Tuning a minibinder against a JAB domain-containing protein

The target is a JAB domain-containing protein from Bacteroidota, or possibly one domain of it. The site spans several strands and nearby loops, with a mix of acidic, basic and hydrophobic side chains.

Target sequence: MIEIFKTNISTKEEADYFAQILNNTLPDYRINFDLEDCDRILRVENRDINANAVIGVFHSHNRYCELLD

Starting minibinder, 94 residues: GYVLVEEKDGVKLVWDDENERFKVRDENGEPIRARRKIFLDREGNIALVKMKGEGRAYVNEMRRRTEEEIREIAREVLDEVVEEIRERERRRRQ

Structure prediction before any mutation:
């Protein structure tokens, strides 16, 4: 199962930082940032996905994250 | 790296192996915003995300899709971008 989020993450350093937090918070999630995309998308893949938990990580760090619509 | 899948009117449909998705680029290699984004999961299921004002269509189907079916959907996205560019060029010339 994949979920796609729009973010305001603009640098690889910040993406790597959030990837580490997400890996620690949500074990076994596959995390990928595509910063070239105009929506600076975050892709997560797991058997089951807690989108609110993903969004909450970003909001607790004052960063934008919402399901891509 | 990117693998060129198809080119039409200078618009390139590419496969991004690192991000496991299709992308559309102009003749200079710059990204073009498509109305739909196409991803493949590790099981080969297709995920299609529509952009802005079209509603969300997310397809995690239980059945496997053939490579041909996946390419056909990707060509539809390419055709949409090409048609948008053609329409823009027609307006500029009038």
């Amino acid at each position: 199962m994949i979920e796609i989020f729009k973010t305001n993450i603009s640098t690889k350093e910040e993406a790597d930082y959030f990837a580490q937090i997400l890996n620690n918070t949500l074990p076994d999630y596959r995390i990928n940032f595509d910063l070239e995309d105009c929506d600076r998308i975050l892709r997560v893949e797991n058997r089951d996905i807690n989108a609110n938990a993903v969004i909450g990580v970003f909001h607790s760090h004052n960063r934008y994250c919402e399901l891509l619509d | 790296g990117y693998v060129l899948v198809e080119e039409k009117d200078g618009v390139k449909l590419v496969w991004d192996d690192e991000n496991e998705r299709f992308k559309v680029r102009d003749e200079n290699g710059e990204p073009i915003r498509a109305r739909r984004k196409i991803f493949l999961d590790r099981e080969g299921n297709i995920a299609l995300v529509k952009m802005k004002g079209e509603g969300r269509a997310y397809v995690n189907e239980m059945r496997r899709r053939t490579e041909e079916e996946i390419r056909e959907i990707a060509r539809e996205v390419l055709d949409e971008v090409v048609e948008e560019i053609r329409e823009r060029e027609r307006r500029r010339r009038q």

All structures and binding effects here are computed, and only experiments could confirm them. Each mutant is made from, and compared with, the best binder so far, called the parent sequence.

What does R42Y do? The binder's loop residue Arg42 forms a salt bridge with target Glu45 but lies against the like-charged Arg30. Predicted binding is about the same, and the parent sequence stays. Tyrosine still touches both residues and hydrogen-bonds to target Arg43, so relief from repulsion may offset the lost charge pair.

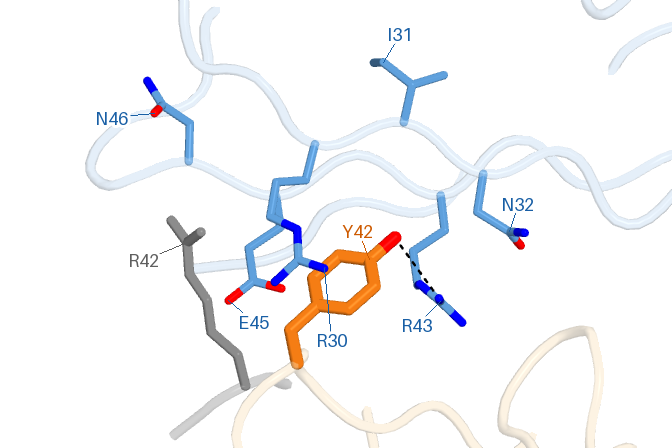
R42Y near target Arg30, Arg43 and Glu45, with the old side chain gray, the new one orange and target residues blue. These views use one predicted model apiece and draw its polar contacts as dashes; the text counts only contacts that most of the models share.

How do N19S, R33S and F39L fare together? In the binder's loops, Asn19 touches target Asn32, Asp34 and Arg43, and Arg33 pairs with target Asp39. Phe39, on binder strand 4, rests on target Ile4 and Ile41. The predicted loss is large. No reliable bound arrangement emerges, perhaps because all three side chains shrink at once.

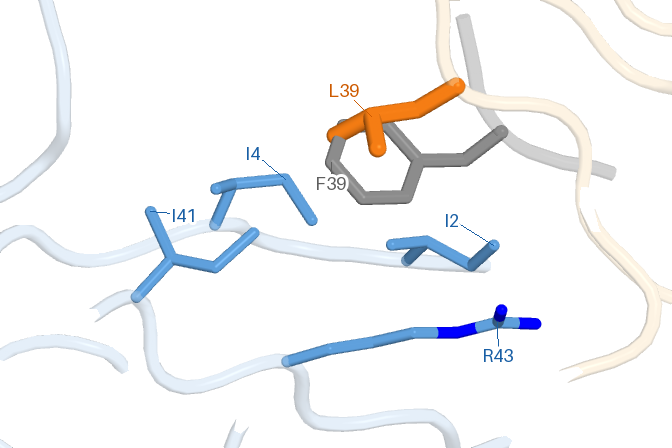
F39L, laid onto the parent's pose, near target Ile2, Ile4, Ile41 and Arg43.

What about L40H, R42Q and N60F? Binder Leu40 makes a backbone hydrogen bond to target Arg43, binder Arg42 meets target Arg30 and Glu45, and binder Asn60 grazes target Met1 and Ile2. The combination is expected to hurt greatly. The mutant cannot be placed with confidence, and no single mutation can be blamed.

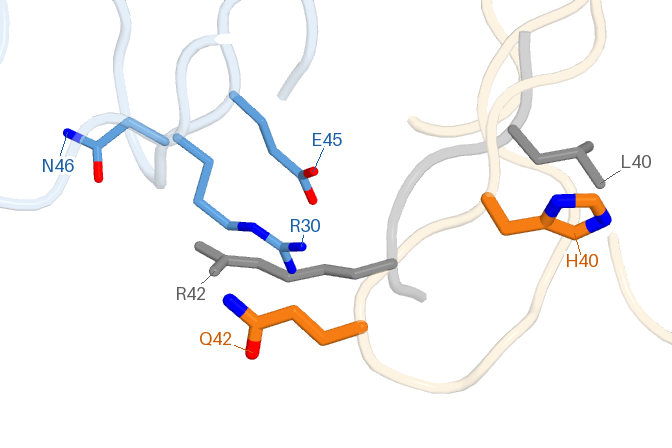
R42Q and L40H with target Arg30, Glu45 and Asn46.

What follows from E20R, N28D and F39R? Glu20, on binder strand 3, pairs with target Arg30 and Arg43, while binder Asn28 has no lasting contact and Phe39 covers target isoleucines. Predicted binding is sharply reduced, leaving the complex uncertain. Arginine plausibly suits neither a positive neighborhood nor a hydrophobic patch, though these effects are not separated.

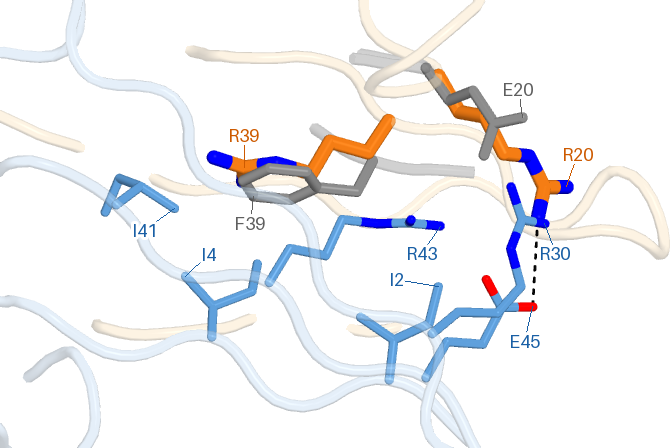
F39R and E20R with target Ile4, Arg30, Ile41 and Arg43.

Does M62Y matter? Met62, on binder strand 6, makes no consistent contact with the target. The result is a predicted gain, and M62Y joins the parent sequence. Tyrosine has no steady partner here either, so the contacts do not explain the improvement.

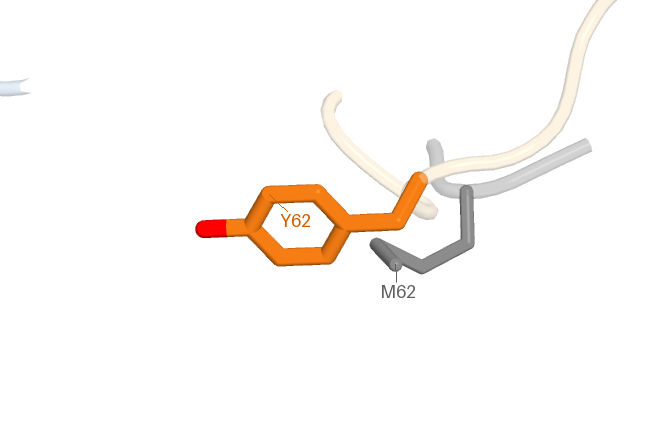
M62Y, with no target residue near enough to draw.

What happens with K37Y? Lys37, on binder strand 4, forms salt bridges with target Asp37 and Asp39 and leans on Leu68. This mutation is expected to hurt and is dropped. Tyrosine only brushes the aspartates, suggesting that this acidic loop prefers a positive partner to a neutral ring.

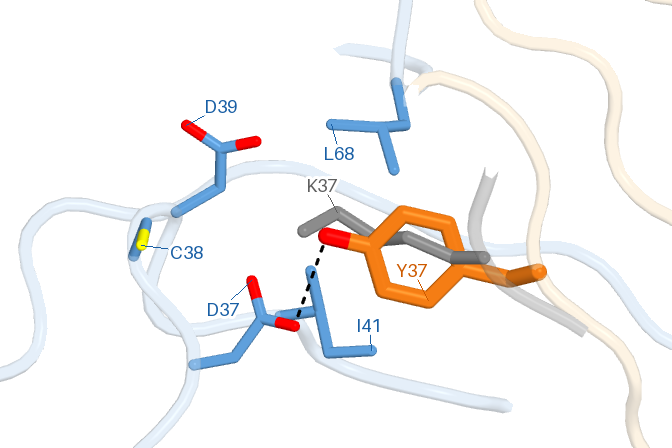
K37Y with target Asp37, Asp39 and Leu68.

Do P31I and E54R shift anything? Both lie in binder loops, where Pro31 rests against target Glu36 and Glu54 has no regular partner. Predicted binding is essentially unchanged, and neither is kept. Isoleucine scarcely reaches Glu36 and the arginine finds no lasting contact, so the proline's packing seems dispensable.

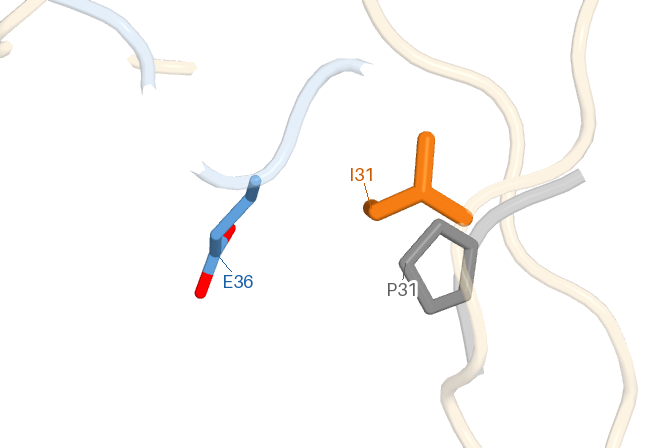
P31I beside target Glu36.

What is the effect of E18I? The binder's loop residue Glu18 makes a backbone hydrogen bond with target Asn32. The mutation is predicted to be roughly neutral and is not carried forward. Isoleucine only skims Asn32, which suggests that the bond contributes little.

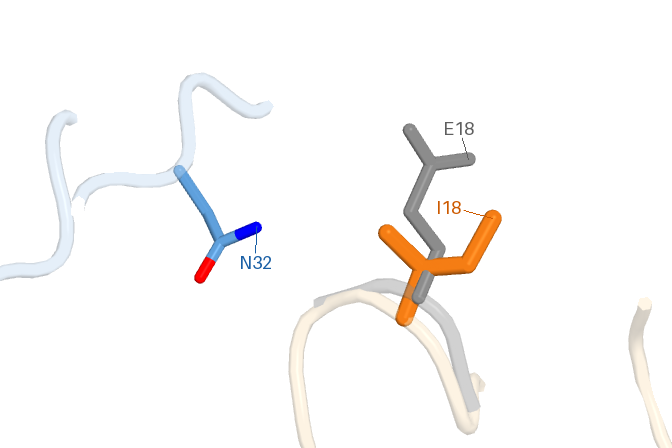
E18I beside target Asn32.

How does K23H fare? Lys23, on binder strand 3, bridges target Asp34 and Glu36. There is a predicted loss. Histidine holds no steady contact, probably because it is shorter and mostly uncharged.

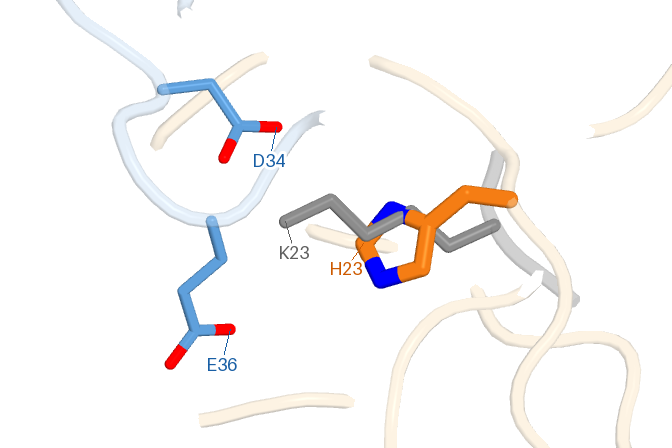
K23H with target Asp34 and Glu36.

And K23W, which replaces the same salt-bridging lysine? Predicted binding is reduced, so the binder keeps Lys23. Tryptophan does lie against target Asp34, Glu36 and Asp37, but it cannot pair with their charges. Together, the two mutants suggest that this position needs positive charge more than bulk.

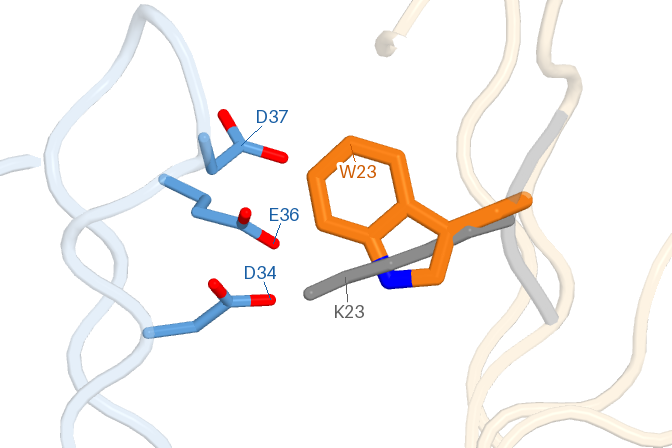
K23W with target Asp34, Glu36 and Asp37.

What comes of R25H with D41L? Arg25, on binder strand 3, pairs with target Glu36, while Asp41, on strand 4, sits near the target's like-charged Glu45. The pair is expected to hurt. Leucine settles against target Ile2, but histidine loses contact, and binder Lys23 also lets go of Glu36. The lost salt bridges may outweigh the added packing.

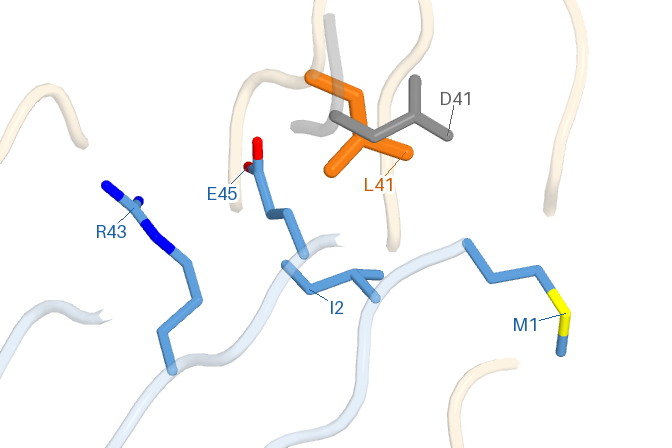
D41L with target Met1, Ile2, Arg43 and Glu45.

How do R33Q and A47K affect the design? Binder Arg33 touches target Cys38 and pairs with Asp39, and Ala47, on binder strand 5, touches target Ile2. Predicted binding is improved, and both enter the parent sequence. Glutamine keeps the Cys38 contact without the salt bridge. Lysine pairs with target Glu3, lies along Ile2 and Ile4, and hydrogen-bonds to the Ile2 backbone. Its long hydrocarbon stem and charged tip seem suited to this mixed surface, although neither mutation is tested alone.

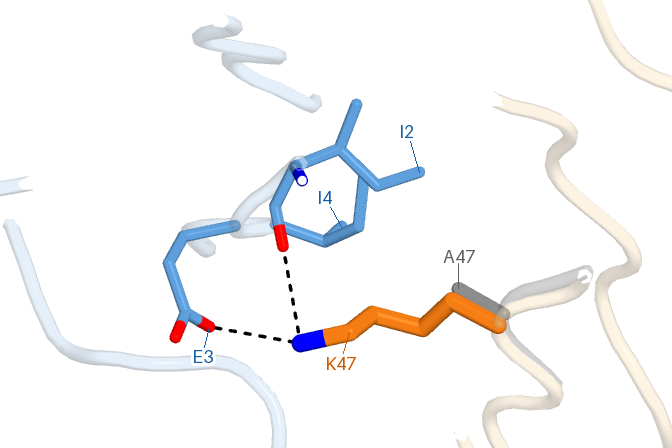
A47K with target Ile2, Glu3 and Ile4.

Does A57D make a difference? The binder's loop residue Ala57 sits against target Leu68. Predicted binding holds about level, and the parent sequence stands. Aspartate makes no lasting contact, so the alanine's packing appears to matter little.

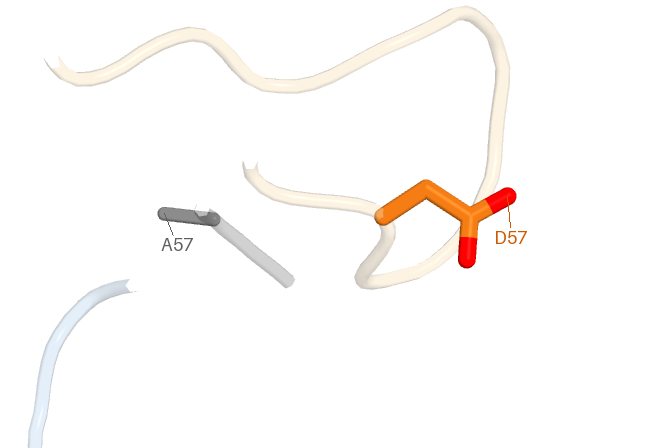
A57D, with the old binder laid onto the new pose and no target residue near enough to draw.

What do N19R, R25Y and D41K do together? Binder Asn19 touches target Asp34, binder Arg25 pairs with target Glu36, and binder Asp41 lies by target Ile2 and Glu45. A large predicted loss follows, with no dependable model of the complex. Added positive charge is apparently not enough in itself, and removing Arg25 may be part of the cost.

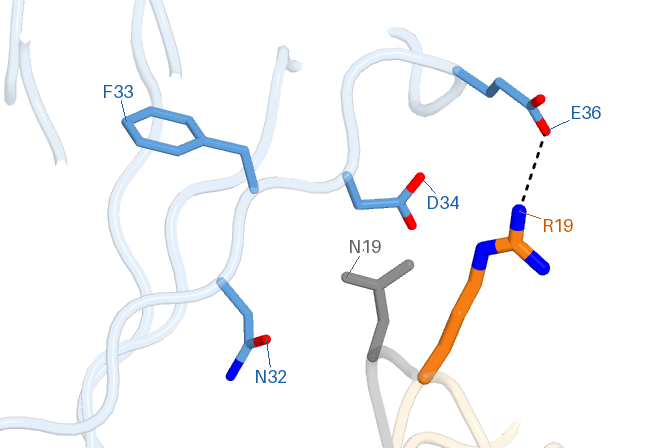
N19R with target Asn32, Phe33, Asp34 and Glu36.

What about P31R with M51R? Binder Pro31 rests on target Glu36, and Met51, on binder strand 5, just reaches target Asp39. These mutations are expected to hurt and are left behind. Yet Arg31 forms salt bridges with target Asp34, Glu36 and Asp37, while Arg51 grazes target Cys38. The contacts do not explain the loss, though the binder's positive charges may be crowding around the same acids.

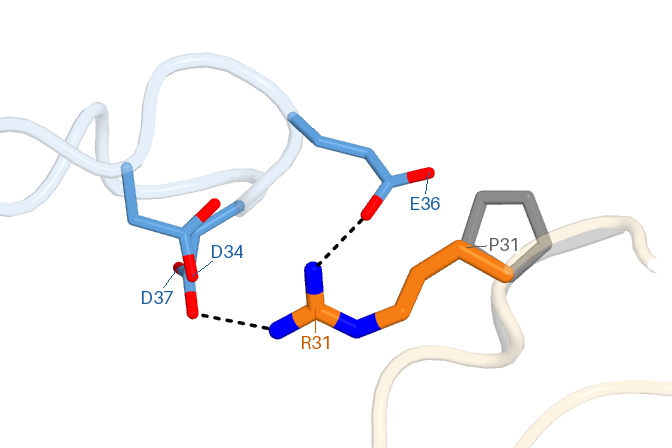
P31R with target Asp34, Glu36 and Asp37.

How does R21K turn out? Arg21, on binder strand 3, forms salt bridges with target Asp34 and Asp37. Predicted binding is greatly reduced. Lysine keeps the same partners, so the contacts offer no clear cause. Arginine's flat, branched tip may provide a hydrogen-bond geometry that lysine cannot match.

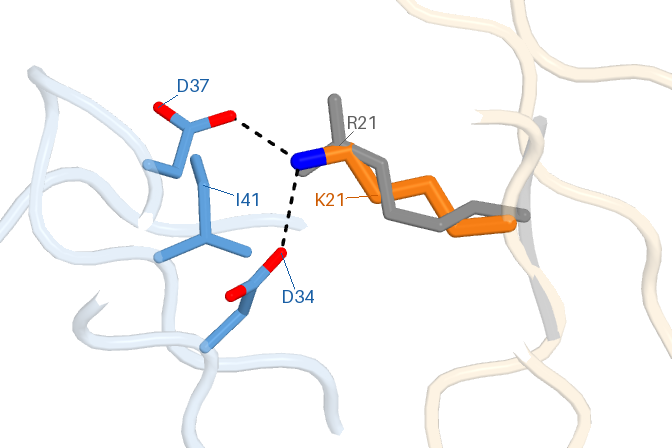
R21K with target Asp34, Asp37 and Ile41.

What happens when R42Y, A57D and N60S are combined? Binder Arg42 lies against target Arg30 and Glu45, binder Ala57 touches target Leu68, and Asn60, on binder strand 6, has no steady partner. The set is expected to help and becomes the parent sequence. Tyr42 keeps the packing and backbone bond to Glu45, Asp57 makes no stable contact, and Ser60 hydrogen-bonds to the Leu68 backbone and touches target Asp69. The first two mutations are about neutral alone, which points toward the serine, but a joint effect remains possible.

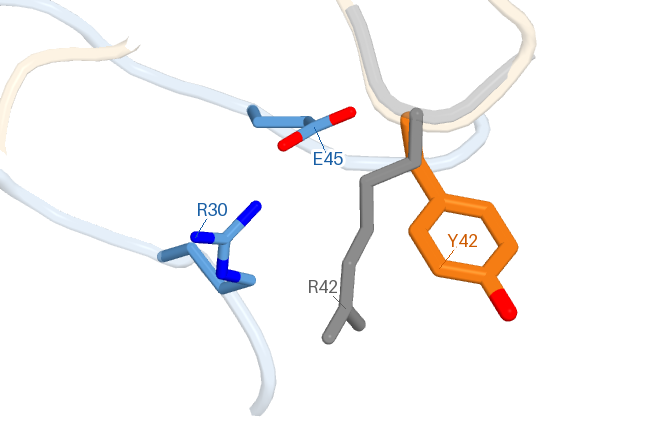
R42Y with target Arg30 and Glu45.

Where do D17E, R21K and Q33M lead? Binder Asp17 has no regular contact, and Arg21 pairs with target Asp34 and Asp37. Binder Gln33 now hydrogen-bonds to the backbone of target Glu36 and Cys38. The mutant shows a large predicted loss. Glu17 finds no partner, Lys21 keeps the salt bridges, and Met33 touches Cys38 without the hydrogen bonds. Given its effect alone, R21K could account for the drop, though the others may contribute.

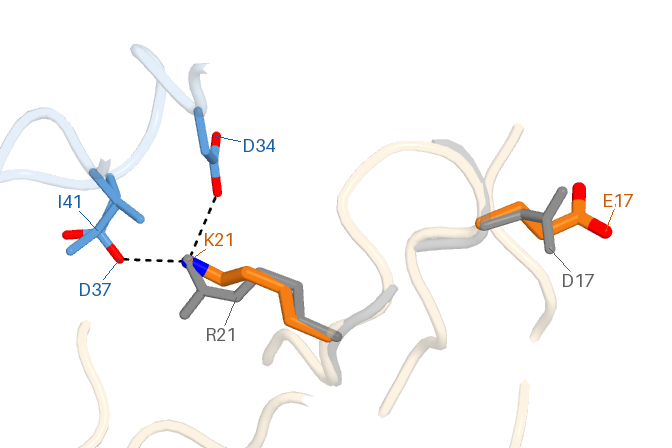
R21K and D17E with target Asp34, Asp37 and Ile41.

The best design overall carries R33Q, R42Y, A47K, A57D, N60S and M62Y. Its predicted binding is greatly improved over the start, and its interface is modelled with confidence.

Its sequence: GYVLVEEKDGVKLVWDDENERFKVRDENGEPIQARRKIFLDYEGNIKLVKMKGEGRDYVSEYRRRTEEEIREIAREVLDEVVEEIRERERRRRQ

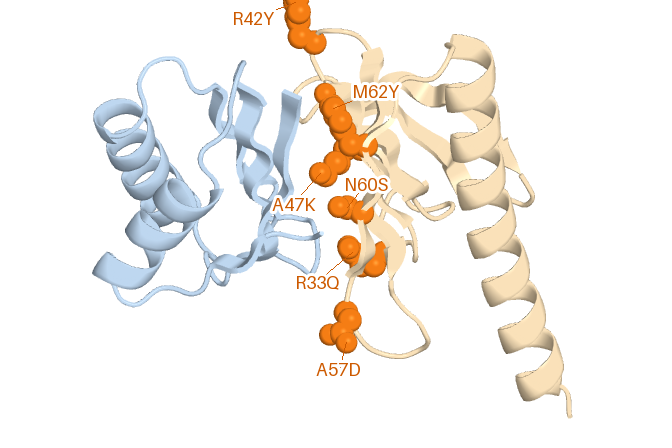
The final complex, with the target pale blue, the binder pale orange and side chains that differ from the start as orange spheres.

What, then, does this target want from a binder? The predictions favor well-placed positive side chains facing its acidic stretch of Asp34, Glu36, Asp37 and Asp39. The binder supplies these with arginine specifically at position 21, lysines at 23 and 37, and probably arginine at 25. On evidence from combined mutations only, the predictions also favor keeping binder Glu20 opposite target Arg30 and Arg43, and the large hydrophobic Phe39 over target Ile4 and Ile41.

Around that core, the favored design has a long positive side chain at binder position 47 for target Ile2 and Glu3, and neutral polar residues at 33 and 60 that hydrogen-bond to the target's backbone. Tyrosine is preferred to methionine at binder position 62 for unclear reasons, though it touches target Met1 in the final model. The predictions argue against trading the salt-bridging lysines for rings, treating lysine as a substitute for Arg21, or assuming that more positive charge and more salt bridges must help.